The surface in question is a patch of a bacterial enzyme, 2-keto-4-pentenoate hydratase, where greasy helix faces meet glycine-rich loops, with a few charged side chains at the edges. The binder is a nanobody, a single antibody domain that reaches its target mostly through three loops, CDR1 to CDR3. Residues in both chains are numbered sequentially along the sequences shown.

Target, possibly one domain of the full enzyme: MESANSIARDFVEARRANAVLEQYPGPMPTTLLDGYRIQDIAMDLDGRTVRGWKVGRVPVGLVGKYGAERLAGPIFEGAIRKSEVGEIPKMPVLDGFAAVEAEIMLRIGNVAGGIFTMEDAMAAVDCARFGVEIASSPYPGINEHGPAVTVSDFGNNFGLLLGPEIADWSAPGALDGRVTLGLDGEQIGAGNAADMLDGPFGSVRFLSLLLASRGRTLRQGDWISTGALTGVHRVHAGQTVRAQFKDKSYVSCKLVENGKNGN

Starting nanobody: QVQLVESGGGLVQAGGSLRLSCAASGSDGRIPLVGWYRQAPGKQRELVAAILKDTRTKYADSVKGRFTLSRDNAKNTVYLQMNSLKPEDTAVYYCNVQGGVQYWGQGTQVTVSS

A model of the two together, with the target as the first chain:
């Protein structure tokens, strides 16, 4: 209880100060419930409006221990950037931990009826884009101690880059396709949406249920980062990222130090 | 670990009623979705009714108006009131809870005789 407040405060303050937390700032949560309690407190302390959610995977070997196949964290106002074709926007990272993930991004439309089934999850979406999640945390070990630690710092989300629209996203097979991720001109990952658990709409369904268990709801206009398609790849400021979907659609960014170069 | 205790199944004449219950234990009361599924011999398992923690519900077309799902969040228990039962409702009924992973009950038999 009191340690949850202290941990949440330390993460929020470290993010604001661009400080590195050399060690985890208190007793590590050992359950997702305790990790999300810290996340909820940290969201209140941060005070920014939530404009989306990231969804990540719990490693298959840990699913039994933690009781979940996925995890989530908030994406705040000001952290979502829409890229135009050919643009290479600057995206900030923190010094402790930084990584990038190529993903399908889904925007929430009408959710008044609730999400019970996969069909409901698909019906709740009104837009799809290809994009990149920027993962970053003040704590270098944020992904080394299990999903409860990971979610305690917002699931390590630090930004979302929305790339090209996938206009036919609701058609069969529209979201299936080869995805590649490159760093400084070198391909470092490849994957396919078909390799994701029950697909990007499954991430929406999962997220809706998780938020309901926390007394929260999805809102119209929220962007959902549905999970890494090419793995999670460590990065640092100064590198250029390029993600590509179906060899025709791509999005790029230049990674920069947070609070520098115009931030 | 969530454990499910199902009850209320049995044999009933057409037009009769049964009330199924599903009590979840080992959870912190934060189960966001509870559903009832049924499987008749030779058929695929199908959703009958589901209820969210905020009490919004969804029903299969075949049971709308006859079945009512309700939830007691303090007891972590969900009830399926089945009225105007038909022989076609004969099946094994399974409780399903979803949150992070799925949990299934062992099933309870409902038999509706003419």
């Amino acid at each position: 209880m009191e340690s949850a407040n202290s941990i949440a405060r330390d993460f929020v303050e470290a993010r604001r100060a661009n400080a590195v937390l050399e060690q985890y700032p208190g007793p590590m949560p050992t359950t997702l419930l305790d990790g999300y309690r810290i996340q909820d407190i940290a969201m209140d302390l941060d005070g920014r409006t939530v404009r989306g959610w990231k969804v990540g995977r719990v490693p298959v070997g840990l699913v039994g221990k933690y009781g979940a196949e996925r995890l989530a964290g908030p994406i705040f106002e000001g952290a979502i950037r829409k890229s135009e074709v050919g643009e290479i926007p600057k995206m900030p990272v923190l010094d402790g931990f930084a990584a990038v993930e190529a993903e399908i991004m889904l925007r929430i439309g009408n959710v008044a009826g609730g999400i019970f089934t996969m069909e409901d999850a698909m019906a709740a979406v009104d837009c799809a884009r290809f994009g990149v999640e920027i993962a970053s945390s003040p704590y270098p070990g944020i992904n080394e101690h299990g999903p409860a630690v990971t979610v305690s710092d917002f699931g390590n989300n630090f930004g979302l880059l929305l790339g090209p629209e996938i206009a036919d996203w609701s058609a069969p097979g529209a979201l299936d396709g080869r995805v590649t991720l490159g760093l400084d001109g070198e391909q470092i990952g490849a994957g396919n949406a078909a390799d994701m658990l029950d697909g990007p709409f499954g991430s929406v369904r999962f997220l809706s249920l998780l938020l309901a268990s926390r007394g929260r709801t999805l809102r119209q206009g929220d962007w959902i980062s549905t999970g890494a398609l090419t793995g999670v790849h460590r990065v640092h400021a100064g590198q250029t990222v390029r993600a590509q979907f179906k060899d025709k659609s791509y999005v790029s960014c230049k990674l920069v130090e947070n609070g520098k170069n115009g931030n | 670990q969530v454990q499910l205790v199902e009850s209320g199944g049995g044999l009933v004449q057409a037009g009769g009623s049964l009330r199924l219950s599903c009590a979840a234990s080992g959870s912190d009361g934060r189960i966001p979705l509870v559903g009832w599924y049924r499987q008749a011999p030779g058929k695929q398992r199908e959703l009958v009714a589901a209820i969210l923690k905020d009490t919004r519900t969804k029903y299969a077309d075949s049971v709308k108006g006859r079945f009512t799902l309700s939830r007691d969040n303090a007891k972590n228990t969900v009830y399926l009131q089945m009225n105007s039962l038909k022989p076609e409702d004969t099946a094994v009924y399974y409780c399903n809870v979803q949150g992070g992973v799925q949990y299934w009950g062992q099933g309870t038999q409902v038999t509706v005789s003419s």

What does the starting nanobody touch? In CDR1, Arg30 lies on target Ser213, Pro32 on Leu209 and Ser213, and Leu33 on Phe116 and Leu209. In CDR2, Ala50, Leu52 and Lys58 crowd around Phe116. Lys58 also touches Thr117 and forms a salt bridge with Asp120, while the Arg56 side chain hydrogen-bonds the backbone of Val111 and Ala112. In CDR3, Gln98 hydrogen-bonds Arg205 and rests on Leu209, and Val101 meets Gly67 and Ala68.

Nobody has measured binding here: the structures and the effects of every swap come from a structure prediction model. Each round is judged against the incumbent, the best design so far.

## Round 1: all three loops

Problem: Four swaps arrive together: p.Asp28Tyr in CDR1, p.Ile51Val and p.Leu52Glu in CDR2, and p.Gln98Thr in CDR3. What is the expected affinity change?

Solution: A decrease, so the incumbent stays. Before the swaps, Leu52 packs against target Phe116 and Gln98 holds Arg205 and Leu209; Asp28 and Ile51 make only slight contact. Afterwards the model offers no pose reliable enough to read. Perhaps a charged Glu52 suits greasy Phe116 poorly, but four swaps together cannot be told apart.

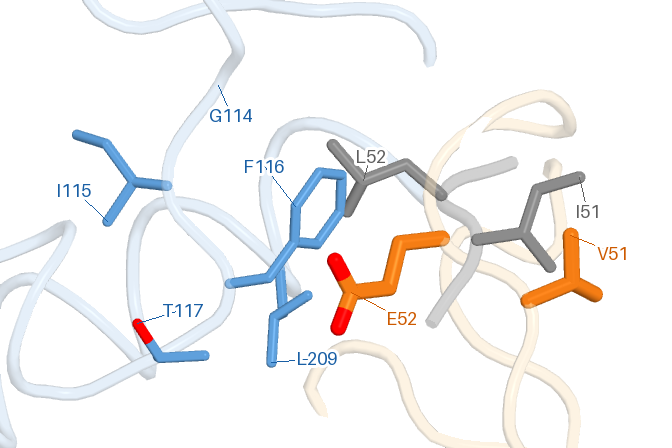
Swaps p.Leu52Glu and p.Ile51Val, with the old side chains gray, the new ones orange and target residues including Phe116 and Leu209 blue. Dashes in these pictures mark polar contacts in a single prediction; a bond that most other predictions lack is treated as absent in the text.

## Round 2: the edge of CDR1

Problem: One swap, p.Arg30Asn. Is it predicted to favour or disfavour binding to the target?

Solution: It does neither, by prediction, and the incumbent keeps Arg30. Arginine lies along target Ser213; the shorter asparagine only grazes it. That so little changes suggests this contact contributes little.

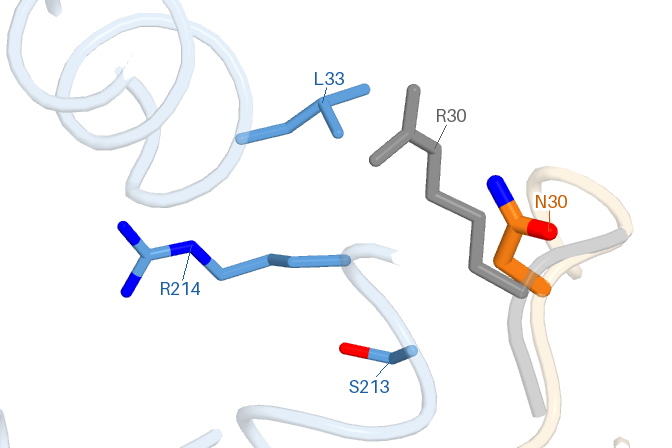
Swap p.Arg30Asn beside target residues Ser213 and Arg214.

## Round 3: a charge in CDR2

Problem: The swap is p.Arg56Val. Is the variant worth synthesizing if the goal is a tighter predicted fit?

Solution: No, its predicted binding is worse, and the incumbent stands. The Arg56 side chain gives up its hydrogen bonds to the backbone of target Val111 and Ala112. Val56 packs on Gly113 and Phe116 instead. Elsewhere, Gln102 gains a backbone-to-backbone hydrogen bond with Gly67, while Pro32 loses Leu209 and Val101 loses Ala68. The likely reading is that small valine offers too little greasy surface to repay the lost hydrogen bonds.

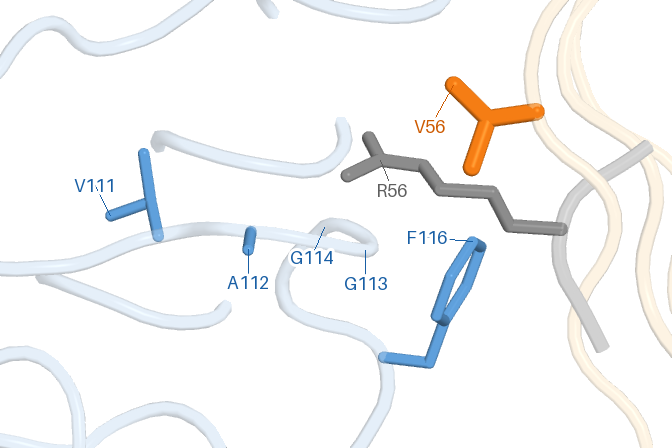
Swap p.Arg56Val near target residues Val111, Ala112, Gly113 and Phe116.

## Round 4: CDR2 and CDR3 together

Problem: Four swaps at once: p.Asp54Glu, p.Arg56Leu and p.Lys58Arg in CDR2, and p.Gly100Leu in CDR3. Are they predicted to strengthen or weaken binding to the target?

Solution: Predicted to strengthen it, and all four carry forward in a new incumbent. Leu100 now packs on target Leu32, Leu33 and Tyr36, where Gly100 only brushed Gly67, Ala68 and Glu69. Leu56 trades the backbone hydrogen bonds for packing on Phe116. Arg58 keeps Phe116 and the salt bridge with Asp120, and its side chain hydrogen-bonds the backbone of Gly113, though Thr117 is lost. Residue 54 has no steady contact before or after. Nearby, Leu52 gains Gly114 and Lys53 gains Ala212, while Pro32 loses Leu209 and Val101 loses Ala68. The added greasy surface plausibly helps, but no single swap can claim the credit.

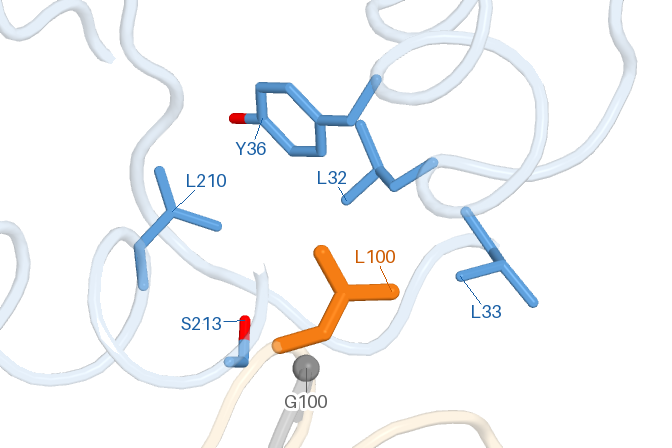
Swap p.Gly100Leu, with the old binder laid onto the new pose, near target residues Leu32, Leu33 and Tyr36.

## Round 5: the tip of CDR3

Problem: A single swap, p.Val101Tyr. What is the expected affinity change?

Solution: An increase, and Tyr101 joins the incumbent. Valine packs on target Gly67, and so does tyrosine, so the contacts listed do not explain the gain. Tyrosine's larger aromatic face may simply cover more of the glycine.

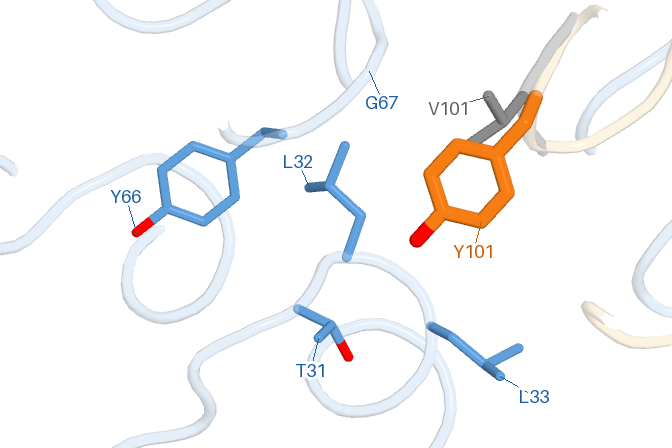
Swap p.Val101Tyr beside target residues Tyr66 and Gly67.

## Round 6: four hydrophobic positions

Problem: Now p.Pro32Phe in CDR1, p.Leu52Val and p.Leu56Phe in CDR2, and p.Tyr101Gly in CDR3. Are they predicted to favour or disfavour binding to the target?

Solution: They disfavour it strongly, the model predicts, and the incumbent holds. In that design Pro32 packs on target Ala212 and Ser213, Leu52 on Gly114 and Phe116, Leu56 on Phe116, and Tyr101 on Gly67. With the swaps, no trustworthy placement remains. Glycine has no side chain to replace tyrosine's contact, which may be part of the trouble; the shares of the other three are unknown.

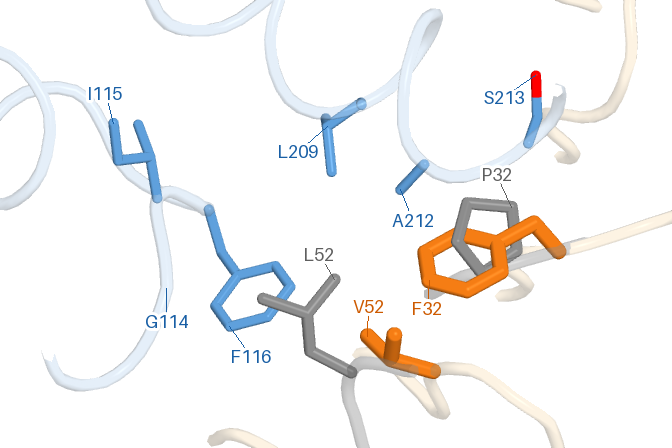
Swaps p.Pro32Phe and p.Leu52Val among target residues Gly114, Phe116, Ala212 and Ser213.

## Round 7: moving a positive charge

Problem: Consider p.Arg30Phe, p.Leu56Lys, p.Arg58Leu and p.Gly99Ser. Is this variant worth synthesizing if the goal is a tighter predicted fit?

Solution: No, its predicted binding is far worse, and the incumbent remains. It gives up Arg30 on target Ser213, Leu56 on Phe116, and Arg58 on Phe116 and in its salt bridge with Asp120. Gly99 had only light contact with Leu209, Leu210 and Ser213. The new pose is too uncertain to interpret. One plausible cost is that leucine at 58 cannot pair with the negative Asp120, though the round does not isolate it.

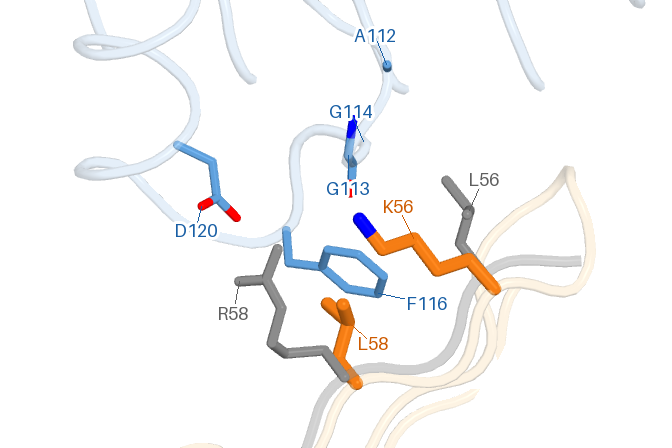
Swaps p.Leu56Lys and p.Arg58Leu, laid onto the earlier design's pose, near target residues Phe116 and Asp120.

## Round 8: branched side chains and a proline

Problem: The swaps are p.Pro32Ile, p.Leu56Ile, p.Thr57Ile and p.Arg58Pro. Are they predicted to strengthen or weaken binding to the target?

Solution: Predicted to weaken it greatly; the incumbent is unchanged. At stake are Pro32 on target Ala212 and Ser213, Leu56 on Phe116, a faint touch of Thr57 on Phe116, and Arg58 with Phe116 and Asp120. None can be traced in the variant, whose pose is unreliable. Uncharged proline cannot keep the salt bridge, a likely loss, but the swaps come as a set.

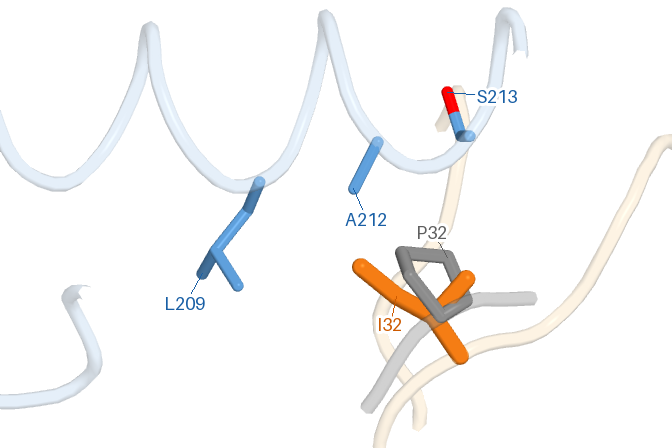
Swap p.Pro32Ile near target residues Leu209, Ala212 and Ser213.

## Round 9: the base of CDR3

Problem: One swap, p.Gln98Lys. What is the expected affinity change?

Solution: A decrease, so Gln98 stays. Glutamine hydrogen-bonds target Arg205 and packs on Leu209; lysine keeps only the packing. Two positive charges, Lys98 and Arg205, probably repel each other.

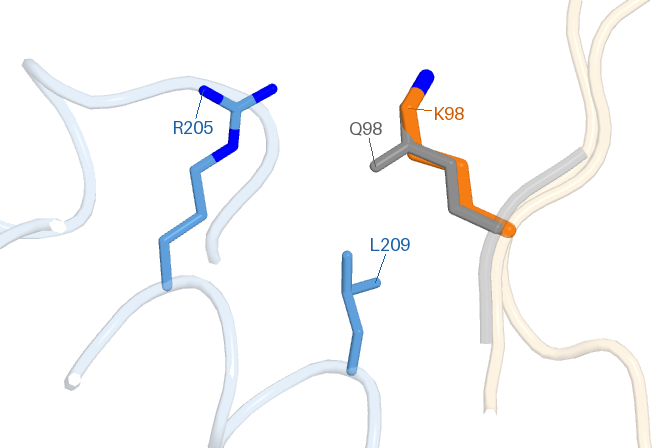
Swap p.Gln98Lys beside target residues Arg205 and Leu209.

## Round 10: one carbon fewer

Problem: The swap is p.Leu33Val in CDR1. Is it predicted to favour or disfavour binding to the target?

Solution: It disfavours binding, with a large predicted drop, and the incumbent keeps Leu33. Leucine packs on target Phe116 and Leu209, whereas valine merely skims Leu209 and Ser213. Arg30 also loses Ser213, Leu52 loses Gly114 and Lys53 loses Ala212. Valine's shorter side chain probably fills this spot too poorly.

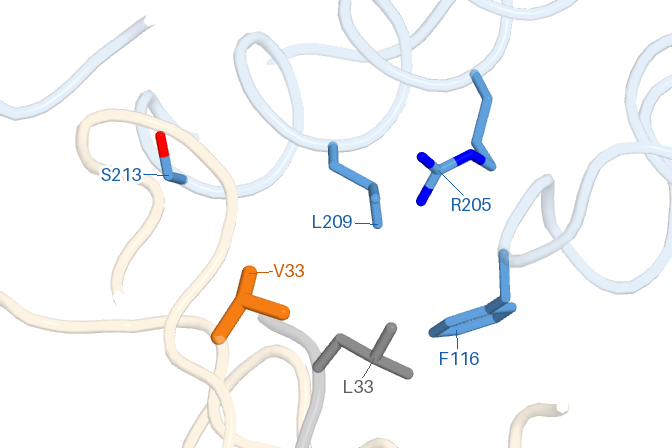
Swap p.Leu33Val near target residues Phe116, Leu209 and Ser213.

## Round 11: polar and smaller

Problem: Take p.Pro32Asn, p.Leu56Arg, p.Gly99Asp and p.Tyr101Ala together. Is the variant worth synthesizing if the goal is a tighter predicted fit?

Solution: No, its predicted binding is far worse, and the incumbent stays. The old side chains pack on target Ala212 and Ser213 (Pro32), Phe116 (Leu56) and Gly67 (Tyr101), with Gly99 lightly touching Leu209, Leu210 and Ser213. The model cannot place the variant with confidence. Losing greasy and aromatic surface may be to blame, but not in a way that singles out one swap.

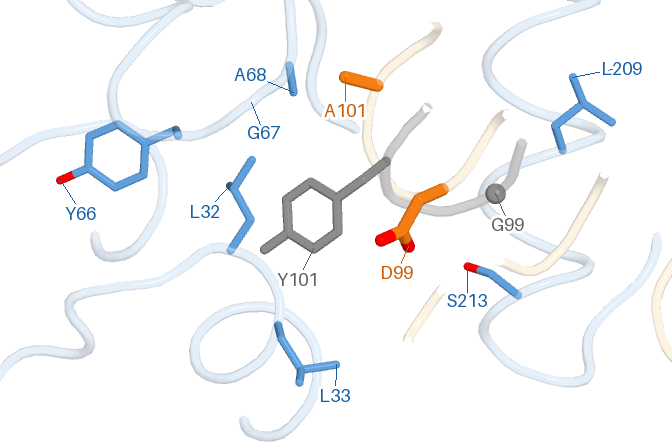
Swaps p.Tyr101Ala and p.Gly99Asp near target residues Gly67, Leu209 and Ser213.

## Round 12: an aromatic ring in CDR3

Problem: The swap is p.Gln98Phe. Is it predicted to strengthen or weaken binding to the target?

Solution: Predicted to weaken it severely, so Gln98 remains in the incumbent. Glutamine's hydrogen bond to target Arg205 and its packing on Leu209 give way to a pose too doubtful to read. Phenylalanine's side chain cannot hydrogen-bond as glutamine's does, a probable part of the loss.

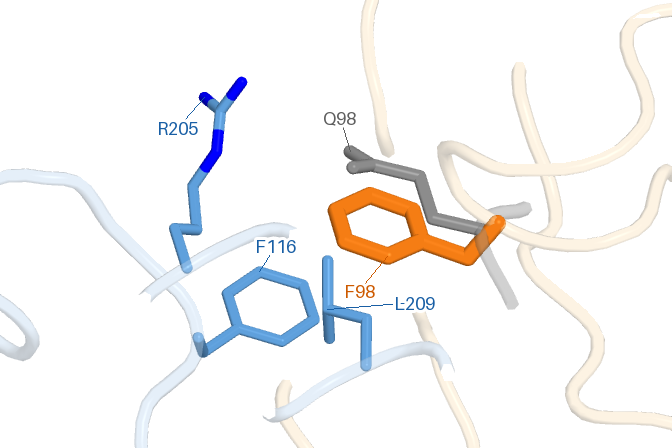
Swap p.Gln98Phe near target residues Arg205 and Leu209.

## Round 13: the proline alone

Problem: A single swap, p.Pro32Asn. What is the expected affinity change?

Solution: A large decrease, and the incumbent keeps Pro32. Proline packs on target Ala212 and Ser213; with asparagine, no dependable pose emerges. Proline's rigid ring may help hold the loop in shape, which asparagine cannot imitate.

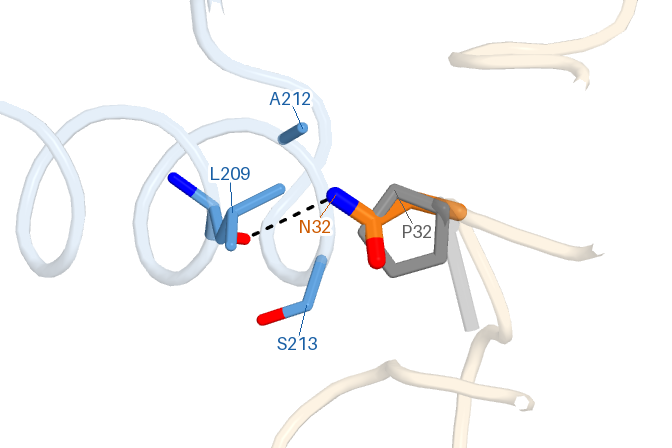
Swap p.Pro32Asn near target residues Ala212 and Ser213.

## Round 14: trimming a leucine

Problem: The swap is p.Leu52Ala in CDR2. Is it predicted to favour or disfavour binding to the target?

Solution: It disfavours binding, again by a wide predicted margin, and Leu52 stays. Alanine still packs on target Phe116 but loses Gly114. Arg30 loses Ser213 and Lys53 loses Ala212. There are gains too: Leu47 on Thr117, a hydrogen bond from the Leu100 backbone to Ser213, and a backbone-to-backbone one between Gln102 and Gly67. These evidently do not compensate, probably because alanine buries much less greasy surface.

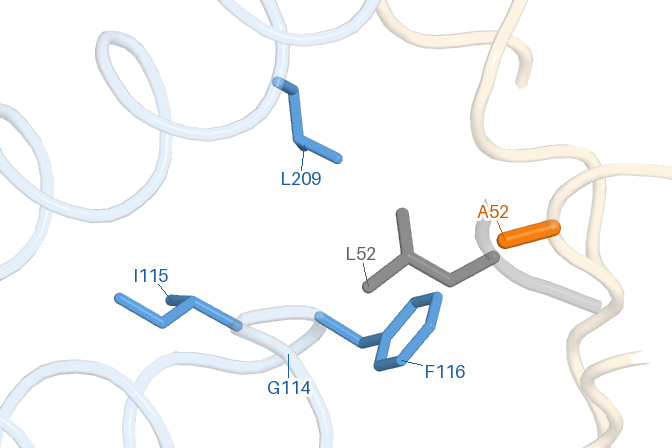
Swap p.Leu52Ala near target residues Gly114 and Phe116.

## What this surface wants

The overall best is the incumbent from round 5, carrying p.Asp54Glu, p.Arg56Leu, p.Lys58Arg, p.Gly100Leu and p.Val101Tyr. It is predicted to bind far better than the start, with moderate confidence in its interface.

Final nanobody: QVQLVESGGGLVQAGGSLRLSCAASGSDGRIPLVGWYRQAPGKQRELVAAILKETLTRYADSVKGRFTLSRDNAKNTVYLQMNSLKPEDTAVYYCNVQGLYQYWGQGTQVTVSS

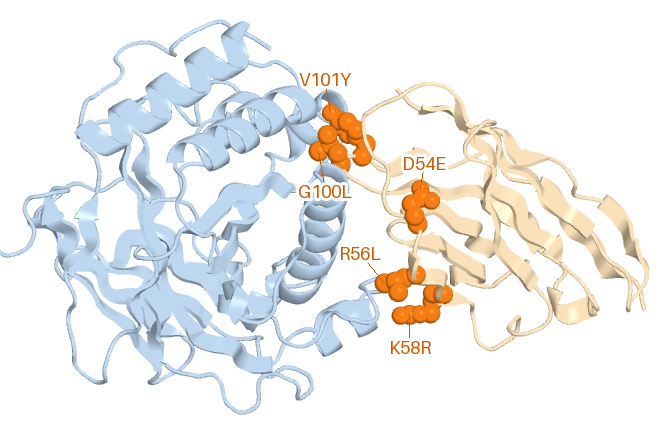
The whole final complex, target pale blue and binder pale orange, with the side chains that differ from the start as orange spheres.

So what does this target ask of a binder? The predictions favor a greasy core around target Phe116 and Leu209. Leu33 and Leu52 carry it, and single swaps to smaller side chains cost dearly at both. Pro32 is best left alone: asparagine fails there by itself, and phenylalanine and isoleucine appear only in losing groups. Position 98 wants a neutral, hydrogen-bonding glutamine facing Arg205; lysine and phenylalanine each do worse.

Position 101 favors tyrosine over valine, and glycine and alanine appear only in losing groups. Position 58 seems to want a positive charge facing Asp120, though its replacements were never tested alone. Leucines at 56 and 100 look promising on the same terms, since they arrived together. Arg30 tolerates asparagine, so it is a freer place to experiment. What to avoid, then, is trimming the greasy core, or setting a positive charge against Arg205.